# Fitting a helical minibinder to Cas2

The starting design was an 86-residue minibinder that laid its first and third helices against bacterial Cas2, a CRISPR-associated endonuclease.

Target sequence: MYAIAYDLNTDAAERHGAWAKIARVLESHGFCRQQGSVFYGDENTSAMTCARAVLELYDKYPWFWEVVRDMRMLRISEQDDLLAIVPNRLRLDQQDAA

Starting binder sequence: QKKKKSKKERRKEVAEKWKEFTDFFLKFDGDEDLEKLLRLAEKFLEAIEKAGDEDDRRYRILKSLLKALLREIKEMIEERKRREAQ

Folding the sequences together gives this model.
Amino acid sequence: MYAIAYDLNTDAAERHGAWAKIARVLESHGFCRQQGSVFYGDENTSAMTCARAVLELYDKYPWFWEVVRDMRMLRISEQDDLLAIVPNRLRLDQQDAA
Amino acid sequence: QKKKKSKKERRKEVAEKWKEFTDFFLKFDGDEDLEKLLRLAEKFLEAIEKAGDEDDRRYRILKSLLKALLREIKEMIEERKRREAQ
Repeated sequence: MYAIAYDLNTDAAERHGAWAKIARVLESHGFCRQQGSVFYGDENTSAMTCARAVLELYDKYPWFWEVVRDMRMLRISEQDDLLAIVPNRLRLDQQDAA
Repeated sequence: QKKKKSKKERRKEVAEKWKEFTDFFLKFDGDEDLEKLLRLAEKFLEAIEKAGDEDDRRYRILKSLLKALLREIKEMIEERKRREAQ
């Protein structure tokens, strides 16, 4: 599974409406927003999926490279929601629910 | 004479390889011509590296993307060879 995380120049992004436009393209390629500018694919996403999405952004929006300060592709084998972690996990490993 | 290609010439070559690659890649469907896709991606990456702008965020992002893509294309070619050997 892959995720795309990016950081935009705020002033330039506002001038171009970049947040909504970038999100729409990423979503059209099967990514879902998780937190701010972090988009997760599904188990079937690949580096080719990421490449298609990013190259579409570059081709479709001439301003893209001036707005993007950083963009990273992250290969994710496993993830956890830290807010869902049970406090007693460290002592008894009570996560045996079926 | 002793000058390398100008910055403008290197950027033009990047734009040419960019167009050639994206024209093929955005229409690419399935496993056909994986070797051509690999070659075009390699030429595109090479042009970016020859442009030599280490601090240009546009080229840094493209280099990272292309390196990951090349790895995946090579894996796809190997997978196809394994499938055909069965």

Every structure and outcome here was computed, and nothing was measured in an experiment.

From the binder's first helix, Trp18, Phe21 and Phe25 covered a helical stretch of the target running from Met48 to Tyr58. The third helix reached from the target's Trp65 and Arg69 at one end to its Ser46, Ala47 and Met48 at the other. Each step made one or more substitutions in the parent, meaning the best binder so far, and was compared with it.

## Step 1: Leu37 to Val, Leu65 to Met, Glu72 to Lys

The binder's Leu37, in the second helix, only grazed the target's Met48. In the third helix, Leu65 rested against the target's Ala51, Val54 and Met73, while Glu72 hydrogen-bonded to its Ser46 and the backbone of Ala47.

The variant ranked worse and was dropped. It could not be placed reliably on the target. Lysine cannot accept hydrogen bonds as glutamate does, which is a plausible cause, but either of the other substitutions could have contributed.

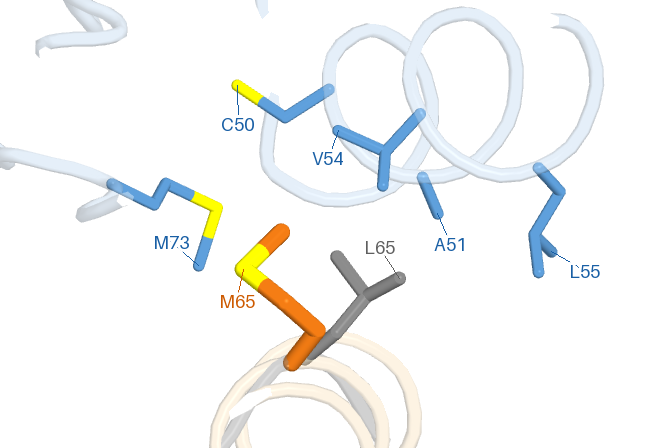
Leu65 to Met, overlaid on the parent's pose, with the old side chain in gray, the new one in orange and the target's Ala51, Val54, Met73 and neighbors in blue. In every panel, a dashed line is a polar contact in that particular model; a bond that most other predictions lack is treated as absent in the text.

## Step 2: Leu65 to Glu

This time the binder's Leu65 changed alone, at its seat among the target's Ala51, Val54 and Met73.

Predicted binding diminished sharply, and the parent stayed. No dependable pose emerged. Burying a carboxylate among nonpolar side chains strips away its water and offers no partner in return, which probably explains the loss.

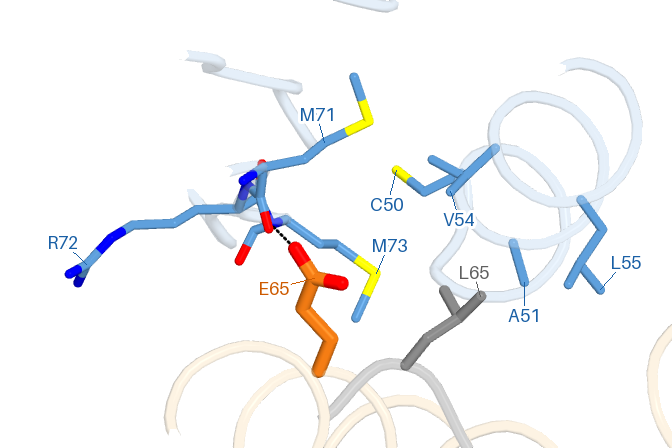
Leu65 to Glu beside the target's Ala51, Val54 and Met73.

## Step 3: Trp18 to Leu, Ile61 to Val

In the first helix, the binder's Trp18 lay against the target's Leu55 and Tyr58. In the third, Ile61 leaned on the target's Trp65.

The modelled interface was essentially unchanged, so neither substitution was kept. Leu18 still met the target's Tyr58 but no longer its Leu55, and Val61 still reached its Trp65. Elsewhere, the binder's Phe25 gained a backbone hydrogen bond with the target's Arg52. The binder's Thr22 met the target's Asp59, though the like-charged binder residue Asp23 also drew near it. Both substituted positions seemed to tolerate smaller hydrophobic side chains.

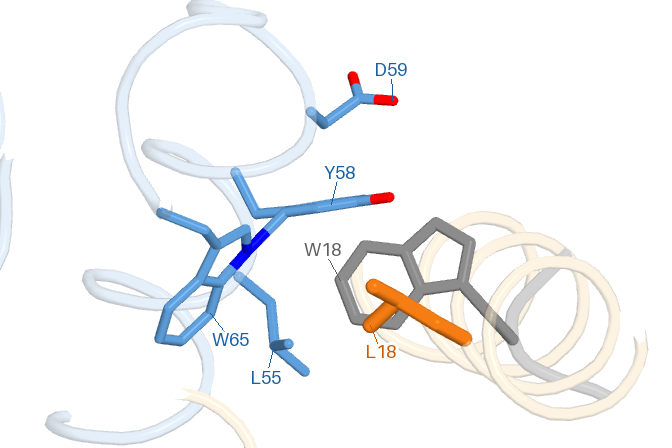
Trp18 to Leu near the target's Leu55, Tyr58, Asp59 and Trp65.

## Step 4: Phe28 to Tyr, Glu72 to Leu

The binder's Phe28, in the loop after the first helix, touched the target's Met48. Glu72 made its hydrogen bonds to the target's Ser46 and Ala47.

This pair ranked worse and was set aside, with its position on the target left uncertain. Leucine has no polar atoms in its side chain to take over those bonds, although the new tyrosine hydroxyl may also have played a part.

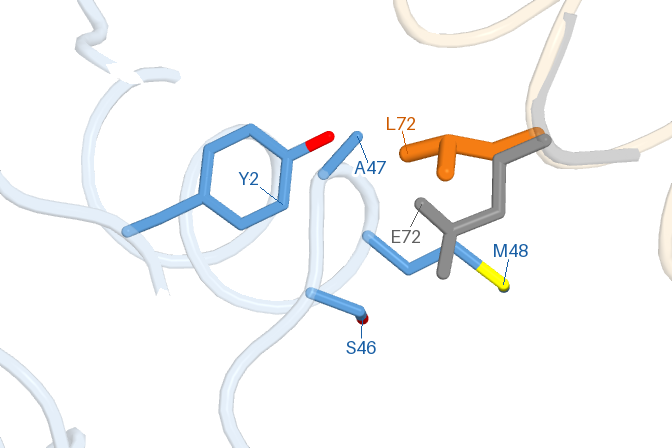
Glu72 to Leu, overlaid on the parent's pose, by the target's Ser46, Ala47 and Met48.

## Step 5: Leu62 to Gln, Leu69 to Trp

Both leucines belonged to the binder's third helix, with Leu62 against the target's Trp65 and Leu69 against its Met48.

The modelled interface deteriorated badly, and the parent was retained. The prediction offered no trustworthy arrangement to inspect. Glutamine may have been too polar for its surroundings, or tryptophan too large, and this step could not separate the two.

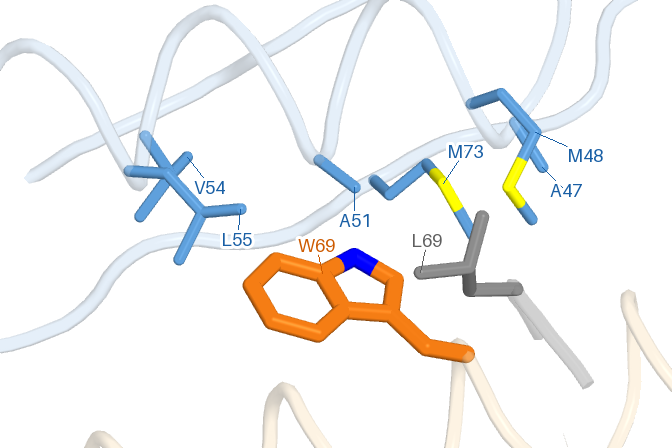
Leu69 to Trp near the target's Ala47, Met48 and Ala51.

## Step 6: Glu72 to Val

Here the only substitution was at the binder's Glu72, the hydrogen-bonding partner of the target's Ser46 and Ala47.

Valine was predicted to diminish binding and was discarded. Again the docking was uncertain, but now the loss could be tied to this position. The target's Ser46 and Ala47 sit where a helix begins, and backbone NH groups at such sites need acceptors. Glutamate probably capped that helix, a job that valine, leucine and lysine side chains cannot do.

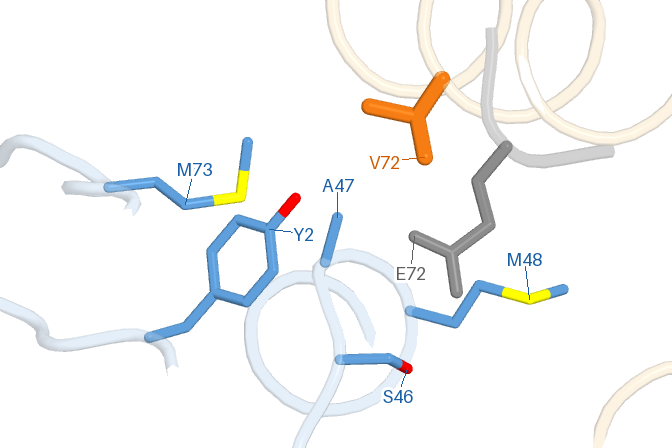
Glu72 to Val next to the target's Ser46, Ala47 and Met48.

## Step 7: Phe25 to Trp

The binder's Phe25 spread across Met48, Ala51, Arg52 and Leu55 on the target helix.

With tryptophan the design ranked worse, so phenylalanine stayed. The variant found no convincing pose. A site that already enclosed a phenyl ring may have had little room for the larger indole.

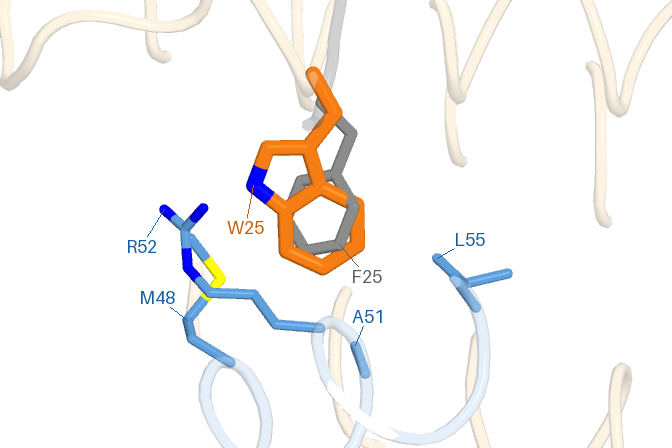
Phe25 to Trp among the target's Met48, Ala51, Arg52 and Leu55.

## Step 8: Arg57 to Glu, Ile61 to Arg

The binder's Arg57 lay along the target's Arg69 and hydrogen-bonded to its backbone, despite their like charges. One turn along, Ile61 touched the target's Trp65.

The modelled interface deteriorated, and both substitutions were dropped. No reliable contacts could be read. Glutamate might look like a natural partner for the target's Arg69, but it cannot donate a hydrogen bond to a backbone carbonyl. Arg61 also put a charge where a hydrophobic contact had been, so either could have been responsible.

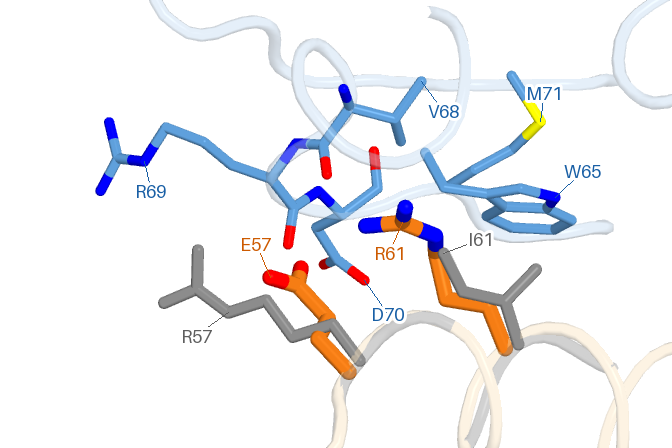
Arg57 to Glu and Ile61 to Arg, overlaid on the parent's pose, near the target's Trp65, Val68 and Arg69.

## Step 9: Phe21 to Leu, Arg57 to Tyr

In the binder's first helix, Phe21 rested on the target's Leu55. Arg57 was still bonded to the backbone of the target's Arg69.

Together the substitutions ranked worse and were not carried forward. The placement was too uncertain to explain why. Losing the aromatic ring at 21 and losing the flexible hydrogen-bond donor at 57 were both candidates.

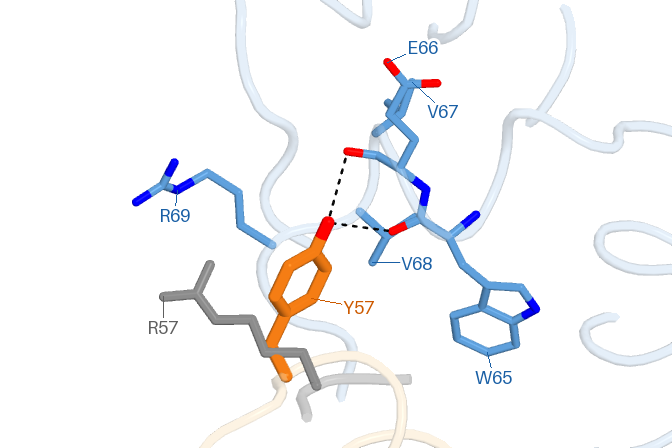
Arg57 to Tyr alongside the target's Trp65, Val68 and Arg69.

## Step 10: Phe21 to Ile

The binder's Phe21, with its contact to the target's Leu55, was now replaced on its own.

A large drop in predicted binding followed, leaving the parent in place. There was no credible pose, and the original contact alone hardly explains so big an effect. The ring may also have supported the binder's own helix packing, which neither isoleucine nor leucine would reproduce.

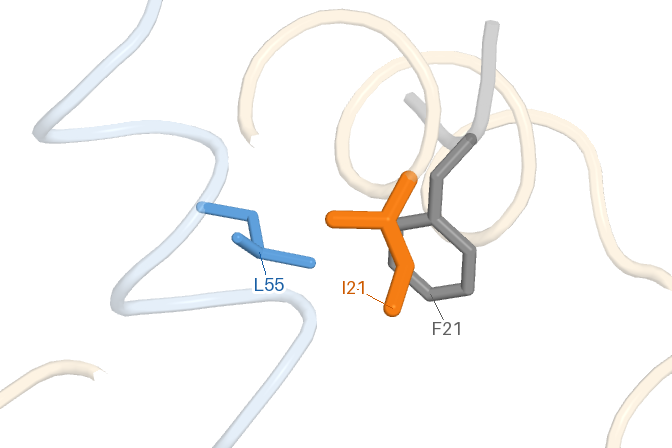
Phe21 to Ile beside the target's Leu55.

## Step 11: Leu62 to Phe

The binder's Leu62 sat midway along the third helix, in contact with the target's Trp65.

The modelled interface improved, and this variant became the parent. Phe62 kept the contact with the target's Trp65 and extended to its Val54 and Leu55. The larger ring apparently filled hydrophobic space that leucine had left open, outweighing the loss of the bond from the binder's Arg57 to the target's Arg69 backbone.

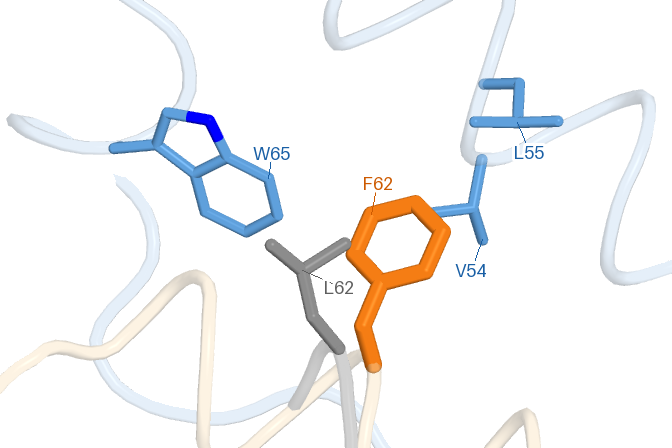
Leu62 to Phe with the target's Val54, Leu55 and Trp65.

## Step 12: Phe62 to Tyr

This substitution added a hydroxyl to the binder's ring that lay among the target's Val54, Leu55 and Trp65.

The design ranked far worse, and Phe62 was kept. The variant had no well-defined position on the target. Its hydroxyl probably crowded the pocket or was buried without a partner. A preference for nonpolar groups here would also fit the result with glutamine in step 5.

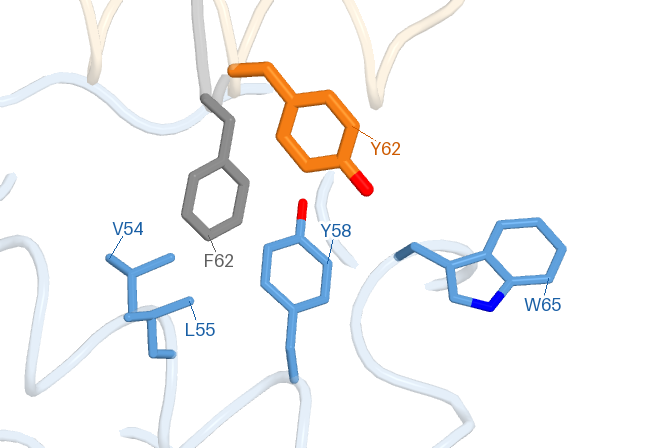
Phe62 to Tyr amid the target's Val54, Leu55, Tyr58 and Trp65.

## Step 13: Arg57 to Lys, Leu69 to Val

In this parent, the binder's Arg57 hydrogen-bonded to the backbone of the target's Val68 and lay against its Arg69. The binder's Leu69 touched the target's Ala47 and Met48.

The pair was predicted to boost binding, and both were carried forward. Lys57 bonded to the backbones of the target's Trp65 and Val68 and no longer pressed against its Arg69, while Val69 preserved the leucine's contacts. Lysine's compact charged tip may have suited those backbone carbonyls better, though valine could share the credit.

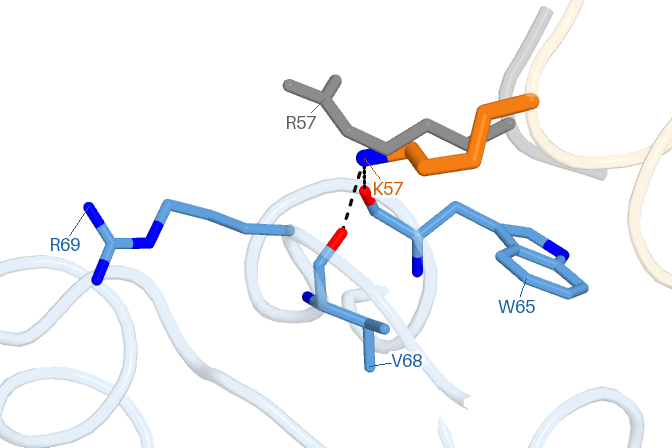
Arg57 to Lys by the target's Trp65, Val68 and Arg69.

## Step 14: Trp18 to Leu, Leu26 to Tyr, Arg58 to Met

The binder's Trp18 now touched the target's Leu55, Tyr58 and Trp65. Leu26, also in the first helix, met the target's Arg52, and Arg58 in the third lay on its Trp65.

This combination ranked better and became the parent. Met58 contacted both Tyr58 and Trp65 of the target, whereas Leu18 retained only Tyr58 and Tyr26 merely brushed Arg52. The binder's Phe62 lost touch with the target's Val54. An uncharged methionine may have suited the aromatic patch, but the contacts did not clearly explain the gain or single out its source.

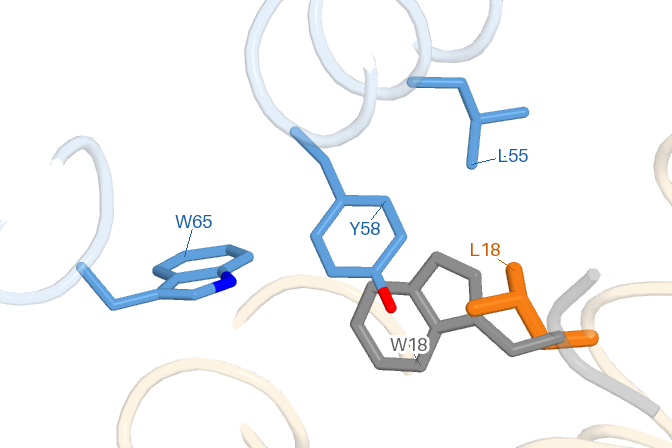
Trp18 to Leu near the target's Leu55, Tyr58 and Trp65.

## Step 15: Ser6 to Glu, Glu16 to Lys

Neither the binder's Ser6, in the opening loop, nor its Glu16, in the first helix, made lasting contact with the target.

Predicted binding held about steady, and the parent was unchanged. The new side chains also stayed clear of the target, which is probably why their charges mattered little.

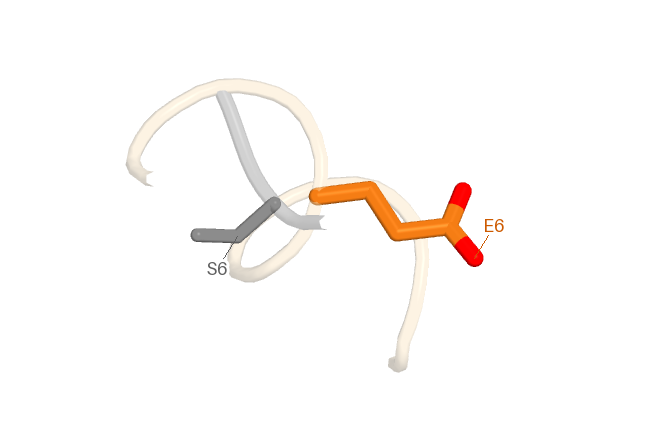
Ser6 to Glu, with no target residue close enough to be drawn.

## Step 16: Arg60 to Ser, Glu72 to Asp

In the binder's third helix, Arg60 made only glancing contact with the target's Asp70. Glu72 lay against the target's Ser46 and Ala47 and hydrogen-bonded to the backbones of Ala47 and Met48.

The modelled interface deteriorated, so both substitutions were dropped. Asp72 kept the bond to the target's Ala47 and touched its Met48, but lost the Met48 backbone bond and the Ser46 contact. Ser60 made no steady contact, and the binder's Ile73 slipped off the target's Met48. Aspartate was probably too short to cap the helix fully, though an effect of Ser60 could not be excluded.

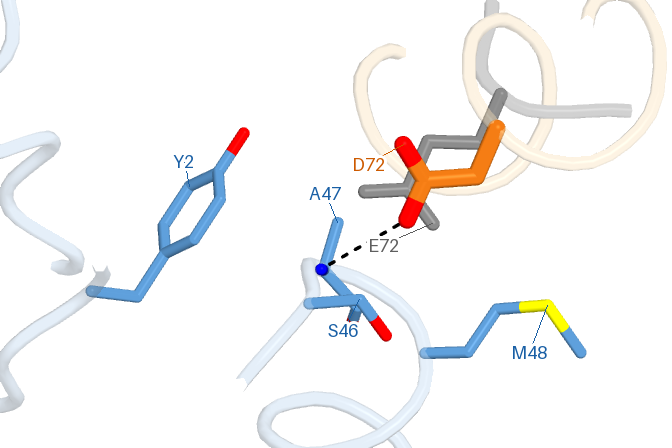
Glu72 to Asp at the target's Ser46, Ala47 and Met48.

## Step 17: Ala15 to Glu, Thr22 to Lys

Both positions lay in the binder's first helix. Ala15 had no lasting contact with the target, and Thr22 just reached its Leu55.

The variant ranked better and was kept. Lys22 lay along the target's Leu55 and formed a salt bridge with its Asp59, while Glu15 only skimmed its Tyr58. The binder's Tyr26 settled against the target's Leu55 and hydrogen-bonded to its backbone. The binder's Phe62 regained the target's Val54, although Met58 lost the target's Tyr58. The salt bridge was the likeliest contributor, but Lys22 was never tested alone.

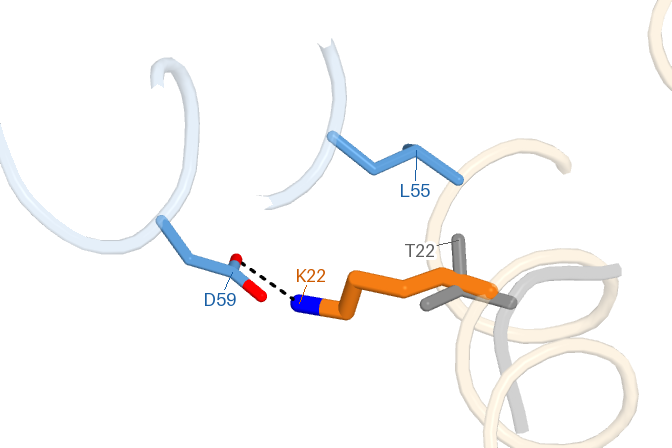
Thr22 to Lys beside the target's Leu55 and Asp59.

## The final design

The design from step 17 was the best overall. It ranked far better than the start and had a confidently predicted interface.

Final binder sequence: QKKKKSKKERRKEVEEKLKEFKDFFYKFDGDEDLEKLLRLAEKFLEAIEKAGDEDDKMYRIFKSLLKAVLREIKEMIEERKRREAQ

It carried Glu15, Leu18, Lys22, Tyr26, Lys57, Met58, Phe62 and Val69 in place of the original residues.

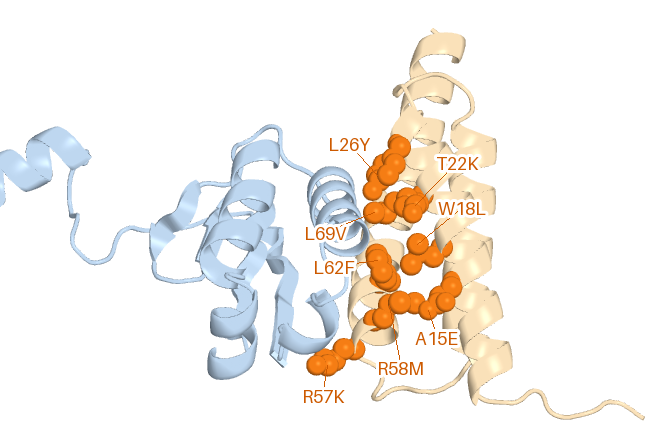
The whole final complex, with the target in pale blue, the binder in pale orange and the side chains that differ from the start as orange spheres.

## What this target wants from a binder

The predictions favored a closely fitted hydrophobic center. On the binder, that meant Phe25 over the target's Met48, Ala51, Arg52 and Leu55, Leu65 against its Ala51, Val54 and Met73, and Phe62 between its Val54, Leu55 and Trp65. Phe21 was also worth keeping, perhaps as structural support. Around these, modest nonpolar side chains sufficed: the binder's Leu18 at the target's Tyr58, Met58 and Ile61 at its Trp65, and Val69 at its Ala47 and Met48.

At the edges, the models favored polar groups with the right reach. The binder's Glu72 capped the target helix at Ala47 and Met48, and every variant that replaced it ranked worse. The binder's Lys57 bonded to the target's backbone at Trp65 and Val68, while Lys22 and Tyr26 engaged its Asp59, although these three arrived alongside other substitutions.

The predictions argued against an acidic residue at binder position 65, a hydroxyl on the ring at 62, a bigger ring at 25, an aliphatic side chain at 21, and anything shorter, nonpolar or positively charged at 72.